Scientist: The target is the lichenan-specific phosphotransferase enzyme IIB component from Bacillota: MKILLVCSGGMSTSIVVKAVEKKAAELKEDIYVEAVSTTQFEDRVKDFDVVLIAPQVKHRKQYFDEIASKYEVPTGLIEPQAYGPFGGEKIIQQAKKLLKGV

The starting antibody Fv, numbered sequentially along each chain, is: VH: QVQLVQSGAEVKKPGSSVKVSCKASGGTIRSRAVGWVRQAPGQGLEWVGSVLALLRDTNYARKFQGRVTITADKSSNIAYMELTSLRFEDTAVYYCARAGRVRDSDGNLYNSYGMAVWGQGTTVTVSS VL: QSALTQPPSASGSPGQSVTISCTGTYNDVEDFNYVSWYQQHAGKVPKLMIFEVNKRPSGVPDRFSGSKSGNTASLTVSGLQAEDEADYYCSSYSKSTETYVFGGGTKLTVL

This is the structural model for those sequences.
């Protein structure tokens, strides 16, 4: 499963990516996560299974939704509580739930 | 625009099996679950089950567990539903259906759990 | 979610409003955030009319609206027209069981 995290950048992004990678390794799941800025998003989204939107860029959600819909990639907004060093499991479960549902 | 095209009508004897196909065009089945819904003559809609090809995740309604197998071939973009040990009560129209991105009346896009895309249906008749 | 209960029939005259209920037998708060409504004319495939309780897909007339209270969802059809005569089904998605369940259906008659 390939997760694209769209964010504003900065140190919190690296912390969240590492939290997801650590939890994926603990769960022994094949999960790839990559973080991109708003300006990189359109070029990268087609290569991913699911988009997760950082709380800092929630005001751009409609833009991300429009671009992702061209490639049938589901999108979800990460809750502020999950956007940190201990949010890896919540983020992984949110990604799975976005792929599930008919 | 995703479209779902199903295989043709089938007539089967009790105790036999049927396998219905559902081919997606204008989109992929890889990253979204494909569901199956049936409707017996004069009856309501009934959930059969689903497959998410990407995670190899299947889900079957309790009524059909042990008799139904739902699969997907990501490379051909086809989902399948196989029902075994057919009974007269299995006579129905079988639909494949898919949730997806739905634009609402205000122009906003959502990852809907509502089934916005339906196949045309496949009539399965079980008779002796 | 075990079962969704709908009235088997409903009716109204042209221009009136009709509300169709959909009640669950147990309640998971997440499950009732994912109620959808489908319209089915005789011999046709179902059409999504309402998703996620109260959202209307583009192209569905605004006289169709949805709501919920507790474990009961409702579809309201206002300004009834002859073409609204159809069967209506609610459904819910359970995140805990990852399954859909349908109501038994309501036959709406326009008098």
């Amino acid at each position: 499963m390939k997760i694209l995290l769209v964010c504003s950048g900065g140190m919190s992004t690296s912390i969240v990516v590492k939290a997801v990678e650590k939890k994926a390794a603990e769960l022994k799941e094949d999960i790839y996560v990559e973080a991109v800025s708003t300006t990189q998003f359109e070029d990268r989204v087609k290569d991913f299974d699911v988009v997760l939107i950082a709380p800092q860029v929630k005001h751009r959600k409609q833009y991300f939704d429009e671009i992702a819909s061209k490639y049938e990639v589901p999108t979800g907004l990460i809750e502020p509580q999950a956007y940190g060093p201990f949010g890896g499991e919540k983020i992984i479960q949110q990604a799975k739930k976005l792929l599930k549902g008919v | 625009q995703v479209q779902l095209v199903q295989s043709g009508a089938e007539v089967k004897k009790p105790g036999s099996s049927v396998k219905v196909s559902c081919k997606a065009s204008g989109g992929t089945i890889r990253s979204r679950a494909v569901g199956w819904v049936r409707q017996a003559p004069g009856q309501g809609l009934e959930w059969v089950g689903s497959v998410l090809a990407l995670l190899r995740d299947t889900n079957y309604a309790r009524k059909f567990q042990g008799r139904v197998t739902i699969t997907a071939d990501k490379s051909s973009n086809i989902a399948y539903m196989e029902l075994t040990s057919l009974r007269f009560e299995d006579t129905a129209v079988y639909y494949c259906a898919r949730a997806g991105r739905v634009r609402d009346s205000d122009g906003n896009l959502y990852n809907s759990y509502g089934m916005a895309v339906w196949g045309q249906g496949t009539t399965v008749t079980v008779s002796s | 979610q075990s079962a969704l209960t709908q009235p088997p029939s409903a009716s109204g005259s042209p221009g009136q409003s009709v509300t169709i209920s959909c009640t669950g037998t147990y309640n998971d708060v997440e499950d009732f955030n994912y109620v959808s409504w489908y319209q089915q004319h005789a011999g046709k495939v179902p059409k999504l009319m309402i998703f996620e309780v109260n959202k209307r897909p583009s192209g569905v007339p605004d006289r169709f609206s949805g709501s919920k209270s507790g474990n009961t969802a409702s579809l309201t059809v206002s300004g009834l027209q002859a073409e609204d005569e159809a069967d209506y089904y609610c459904s819910s998605y359970s995140k805990s069981t990852e399954t859909y369940v349908f109501g038994g259906g309501t036959k709406l008659t326009v008098l």

Colleague: All the structures and outcomes here are computed predictions about the binding interface, not measurements.

Scientist: What do VH Leu52Phe in CDR-H2, plus Asn111Asp and Gly114Thr in CDR-H3, do?

Colleague: Predicted binding is reduced. Neither the starting design nor this variant has a reliable placement on the target, so contacts cannot say why.

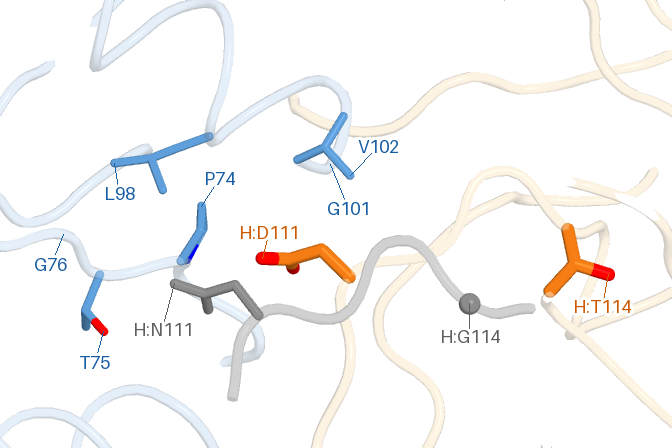
VH Asn111Asp and Gly114Thr near target Pro74, Leu98 and Gly101, with old side chains gray, new ones orange and target residues blue. The close-ups each come from a single predicted structure, whose polar contacts are dashed; only those that persist from model to model count as bonds in the text.

Scientist: And VH Ser31Trp, in CDR-H1?

Colleague: It also reduces predicted binding. A small polar side chain becomes a bulky aromatic one, and the docking stays uncertain.

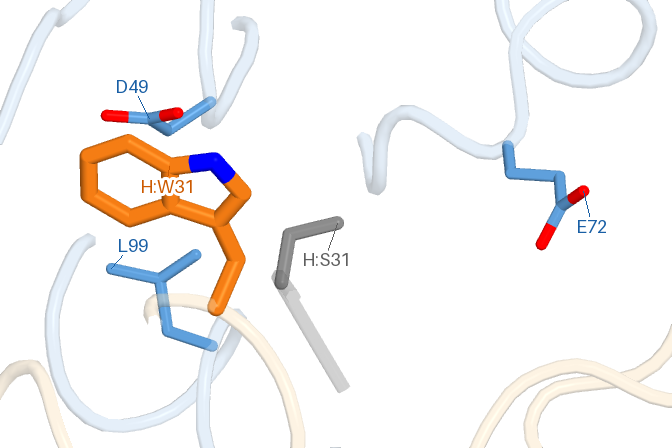
VH Ser31Trp with target Asp49, Glu72 and Leu99.

Scientist: What about VH Leu109Phe, in CDR-H3?

Colleague: Predicted binding is essentially unchanged. Both residues are hydrophobic, and neither gives a trustworthy pose.

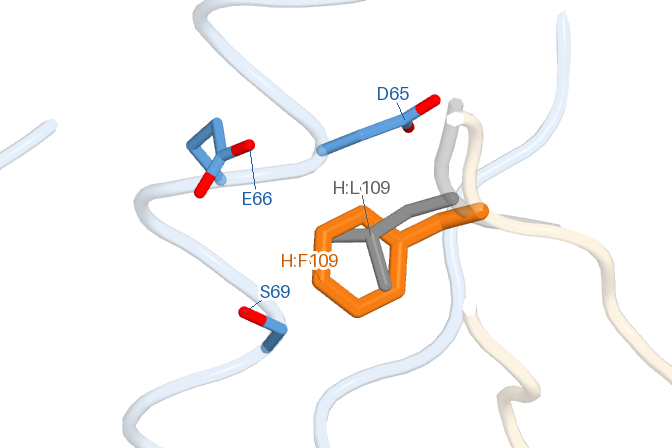
VH Leu109Phe with target Asp65, Glu66 and Ser69.

Scientist: Suppose VH takes Arg32Phe, Leu54His and Met115Trp, one in each CDR.

Colleague: That reduces predicted binding. Three rings come in and a positive charge goes, but with no dependable complex I can't single out a cause.

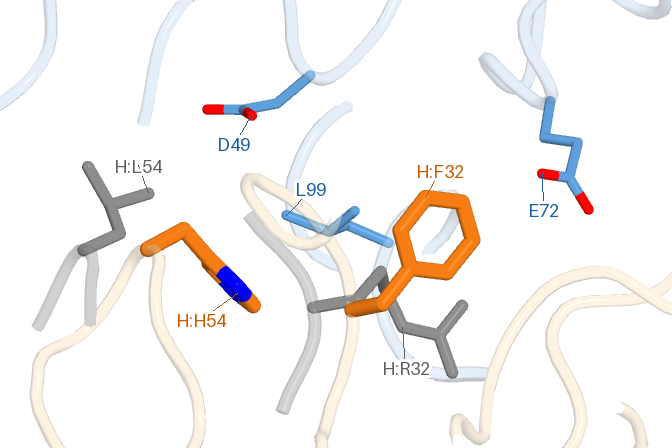
VH Arg32Phe and Leu54His with target Asp49, Glu72 and Leu99, the old binder overlaid on the new pose.

Scientist: How about VH Leu54Phe and Leu55Gly in CDR-H2, with Arg103Phe in CDR-H3?

Colleague: Predicted binding is reduced, again without a settled interface to explain it. The starting sequence remains the working design.

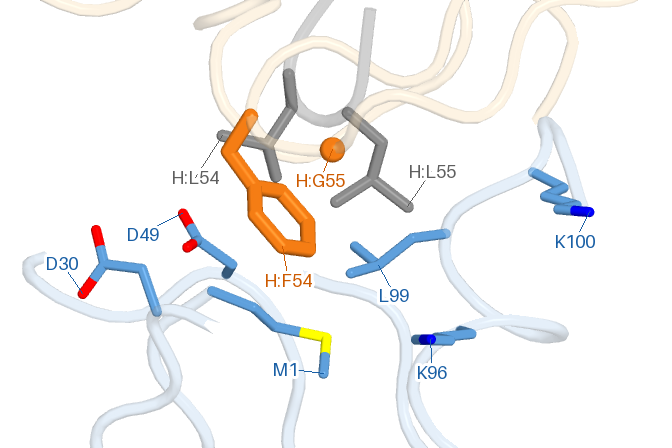
VH Leu54Phe and Leu55Gly with target Met1, Asp49, Leu99 and Lys100.

Scientist: What does VH Tyr110Arg do in CDR-H3?

Colleague: It greatly improves predicted binding, and this variant becomes the working design. With tyrosine the placement was uncertain; now there is a credible pose. Arg110 lies against target Leu98 and hydrogen bonds to the backbone of target Gly101. Arginine plausibly suits this helix end because its long stem can touch a leucine while its tip donates to a backbone carbonyl.

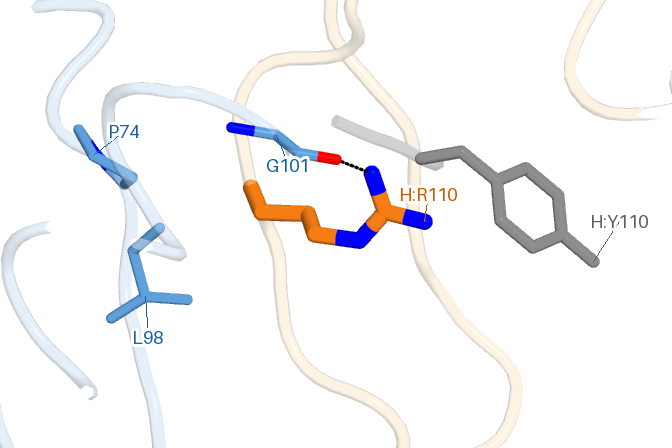
VH Tyr110Arg with target Pro74, Leu98 and Gly101, the old binder overlaid on the new pose.

Scientist: From there, what about VH Arg30Pro in CDR-H1, VL Tyr34Phe in CDR-L1 and VL Tyr93Phe in CDR-L3?

Colleague: Predicted binding is sharply reduced. Proline cannot keep the salt bridge from VH Arg30 to target Asp49. Both VL tyrosines rested against target Val102; without their hydroxyls, Phe34 loses steady contact and Phe93 only grazes it. New packing by VH Asn108 and Tyr113 does not compensate, and any of the swaps could be responsible.

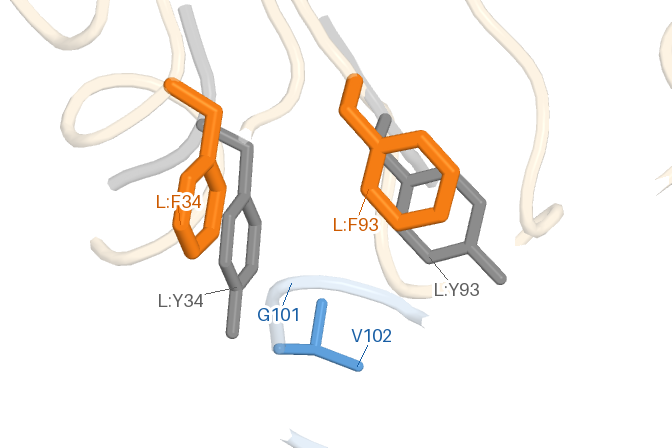
VL Tyr34Phe and Tyr93Phe with target Gly101 and Val102.

Scientist: And VH Asn108Lys, Arg110Lys and Ser112Asn, all in CDR-H3?

Colleague: Together they reduce predicted binding a great deal. Asn108 lay against target Gly76 and hydrogen bonded to the Leu77 backbone, whereas Lys108 only brushes target Gln62. Lys110 holds neither of arginine's contacts, and position 112 stays marginal. The pose shifts, gaining salt bridges to target Asp65 and Glu66 but losing the one from VH Arg32 to target Glu72. Keeping a positive charge at 110 is not enough, at least alongside these other swaps.

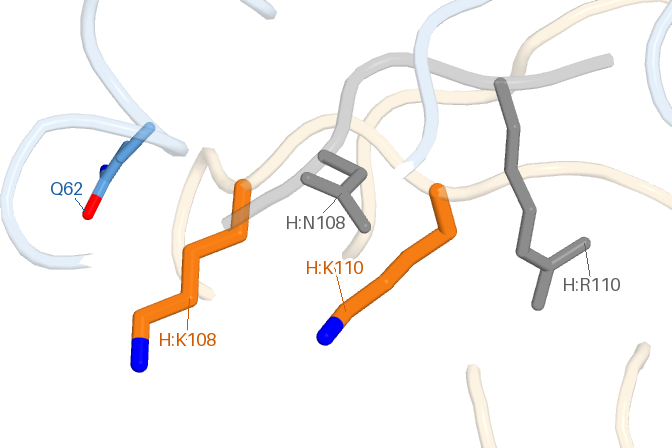
VH Asn108Lys and Arg110Lys with target Gln62, the old binder overlaid on the new pose.

Scientist: What happens with VH Tyr113Gln, in the same loop?

Colleague: Predicted binding is improved, so Gln113 joins the working design. Tyrosine sat against target Val102. Glutamine keeps that contact and adds a hydrogen bond to the backbone of target Lys100, probably because its flexible amide reaches where the rigid ring could not. Elsewhere, VH Arg101 bonds to the target Val73 backbone, VH Asn108 meets target Leu98, and VL Lys95 meets target Val102.

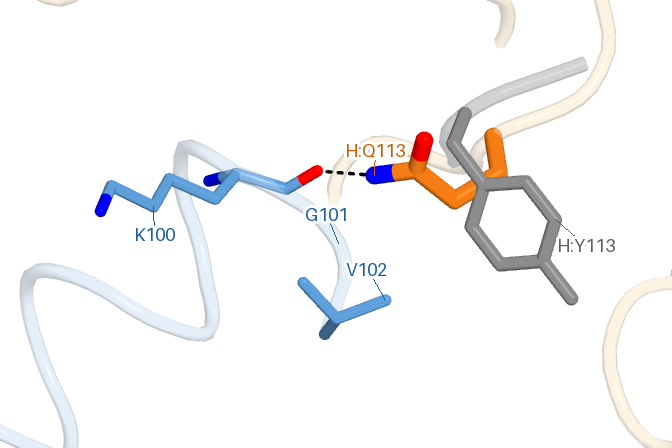
VH Tyr113Gln with target Lys100, Gly101 and Val102.

Scientist: How does VH Ser31Asn fare?

Colleague: It leaves predicted binding about the same and isn't kept. Serine only skimmed target Leu99, while asparagine hydrogen bonds to the backbones of target Asp49 and Glu72. However, VH Arg101 loses its bond to target Val73, which may cancel the gain.

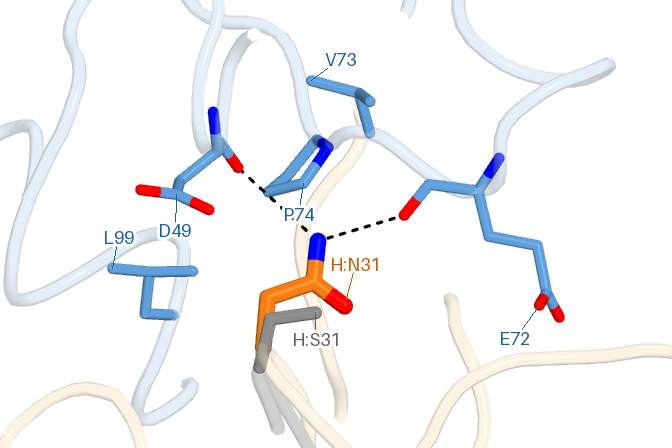
VH Ser31Asn with target Asp49, Glu72 and Leu99.

Scientist: And VH Ser31Asn combined with Arg32Lys and Leu54Ala?

Colleague: This variant improves predicted binding, and all three swaps enter the working design. Asn31 makes the same backbone bonds and also nestles against target Asp49. Lys32 trades arginine's salt bridge with target Glu72 for packing and a bond to its backbone. Leu54 touched target Asp49 and Leu99; Ala54 keeps the first and forms a main-chain hydrogen bond with target Met1. VH Arg56 gains a salt bridge to target Asp30, though the extra contacts that came with Gln113 elsewhere disappear.

The smaller alanine may let CDR-H2 sit closer. Since Ser31Asn alone was neutral, the gain seems to need at least one of the other swaps, but I can't say which.

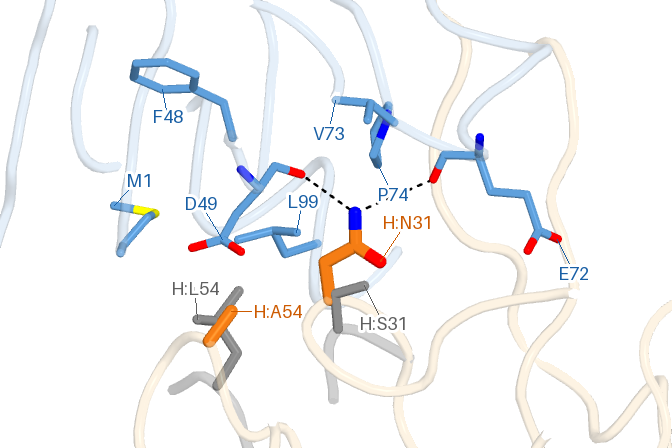
VH Leu54Ala and Ser31Asn with target Met1, Asp49, Glu72 and Leu99.

Scientist: What about VH Ala54Ser and Asn111Asp, with VL Tyr34Phe?

Colleague: Predicted binding is heavily reduced, and the pose is no longer reliable. VH Ala54 had its bond to target Met1, VL Tyr34 touched target Val102, and VH Asn111 hydrogen bonded to the backbones of target Leu98 and Leu99. Aspartate's side chain cannot donate to a carbonyl and brings a negative charge to a helix end rich in them. That makes it a suspect, though it is never tested alone.

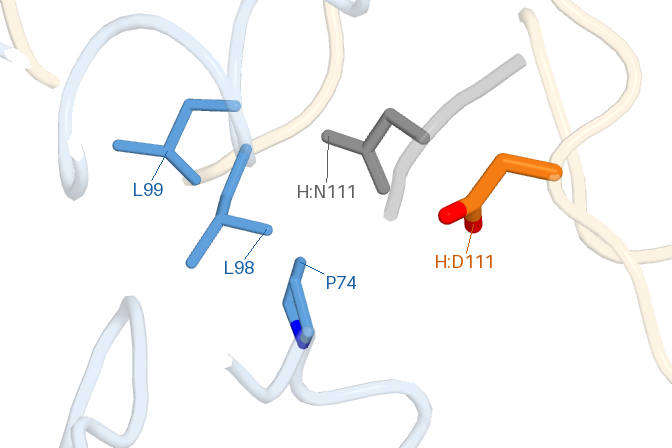
VH Asn111Asp with target Pro74, Leu98 and Leu99, the variant overlaid on the earlier design's pose.

Scientist: And VH Leu55Asn and Gly107Ile, with VL Tyr93Trp?

Colleague: They cause a large reduction in predicted binding. Leu55 fitted against target Met1, Lys96, Leu99 and Lys100, while polar Asn55 only just reaches Lys100. Methionine, leucine and lysine stems make a greasy patch, which likely suits leucine better. In CDR-H3, Ile107 exchanges glycine's bond to target Lys61 for packing and a main-chain bond at target Leu77. VL Trp93 loses target Val102, and VH Leu52, Arg56 and Asn108 shed contacts too, so the blame can't be assigned to one swap.

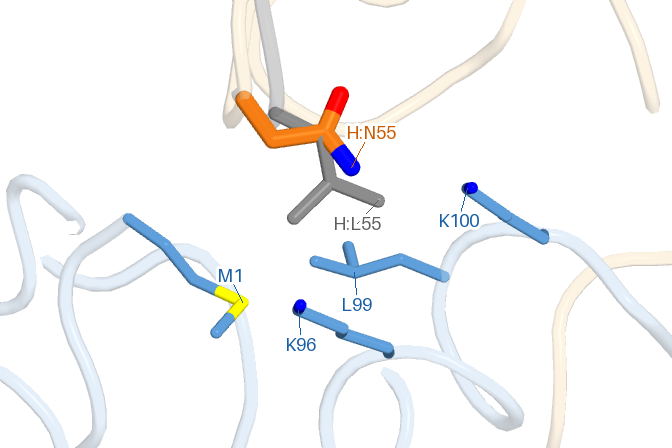
VH Leu55Asn with target Met1, Lys96, Leu99 and Lys100.

Scientist: What does VH Arg103Lys do?

Colleague: Predicted binding is effectively unchanged, and arginine stays. It forms a salt bridge with target Asp65 but sits near the positive target Lys61. Lysine makes no lasting contact, so attraction and repulsion may vanish together.

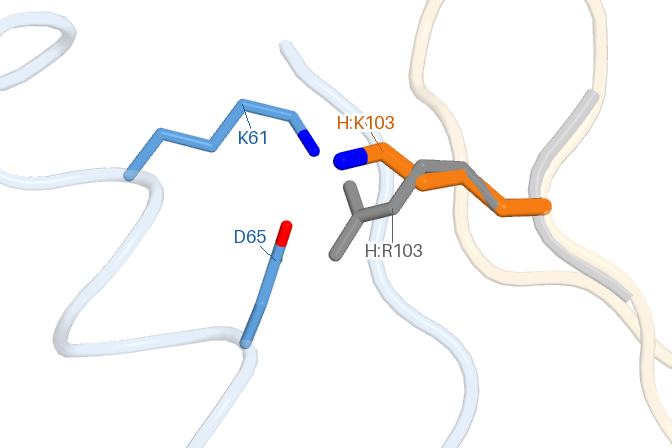
VH Arg103Lys with target Lys61 and Asp65.

Scientist: Which design comes out best overall?

Colleague: The one carrying VH Ser31Asn, Arg32Lys, Leu54Ala, Tyr110Arg and Tyr113Gln, with VL unaltered. Its predicted binding is greatly improved over the start, and its interface is confidently modelled.

Its sequence is: VH: QVQLVQSGAEVKKPGSSVKVSCKASGGTIRNKAVGWVRQAPGQGLEWVGSVLAALRDTNYARKFQGRVTITADKSSNIAYMELTSLRFEDTAVYYCARAGRVRDSDGNLRNSQGMAVWGQGTTVTVSS VL: QSALTQPPSASGSPGQSVTISCTGTYNDVEDFNYVSWYQQHAGKVPKLMIFEVNKRPSGVPDRFSGSKSGNTASLTVSGLQAEDEADYYCSSYSKSTETYVFGGGTKLTVL

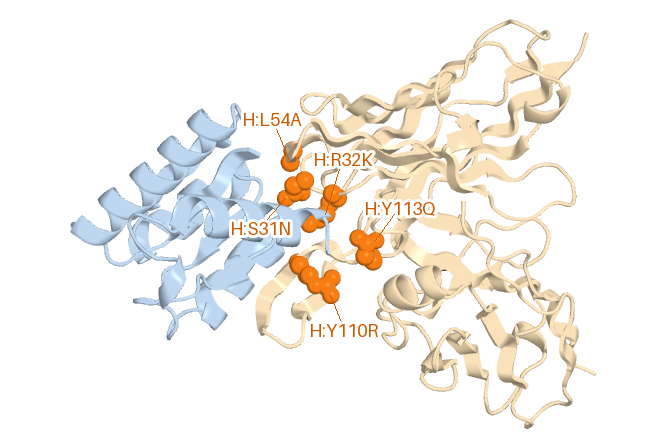
The whole final complex, with the target pale blue, the binder pale orange and side chains that differ from the start as orange spheres.

Scientist: So what does this target want from a binder?

Colleague: The predictions favor hydrogen-bond donors along its C-terminal stretch, Leu98 to Val102. The clearest single-swap gains are VH Arg110, which in the best design retains its Leu98 contact, and VH Gln113. VH Asn111 also bonds to that backbone, while the VL tyrosines at 34 and 93 flank target Val102.

Around this, the favored design has hydrophobic VH Leu52 and Leu55 against target Leu99 and Lys100, a small residue at VH 54, and polar Asn31 and Lys32 by target Glu72. Charges pair up as well: VH Arg30, Arg56 and Arg98 meet target Asp49, Asp30 and Glu72, and VH Asp57 and VL Glu98 meet target Lys100.

The predictions argue against tryptophan at VH 31, at least in the starting design. More tentatively, since these swaps came in groups, they favor keeping VH Arg30, Asn108, Arg110 and both VL tyrosines, and avoiding aspartate at VH 111 or the loss of leucine at VH 55.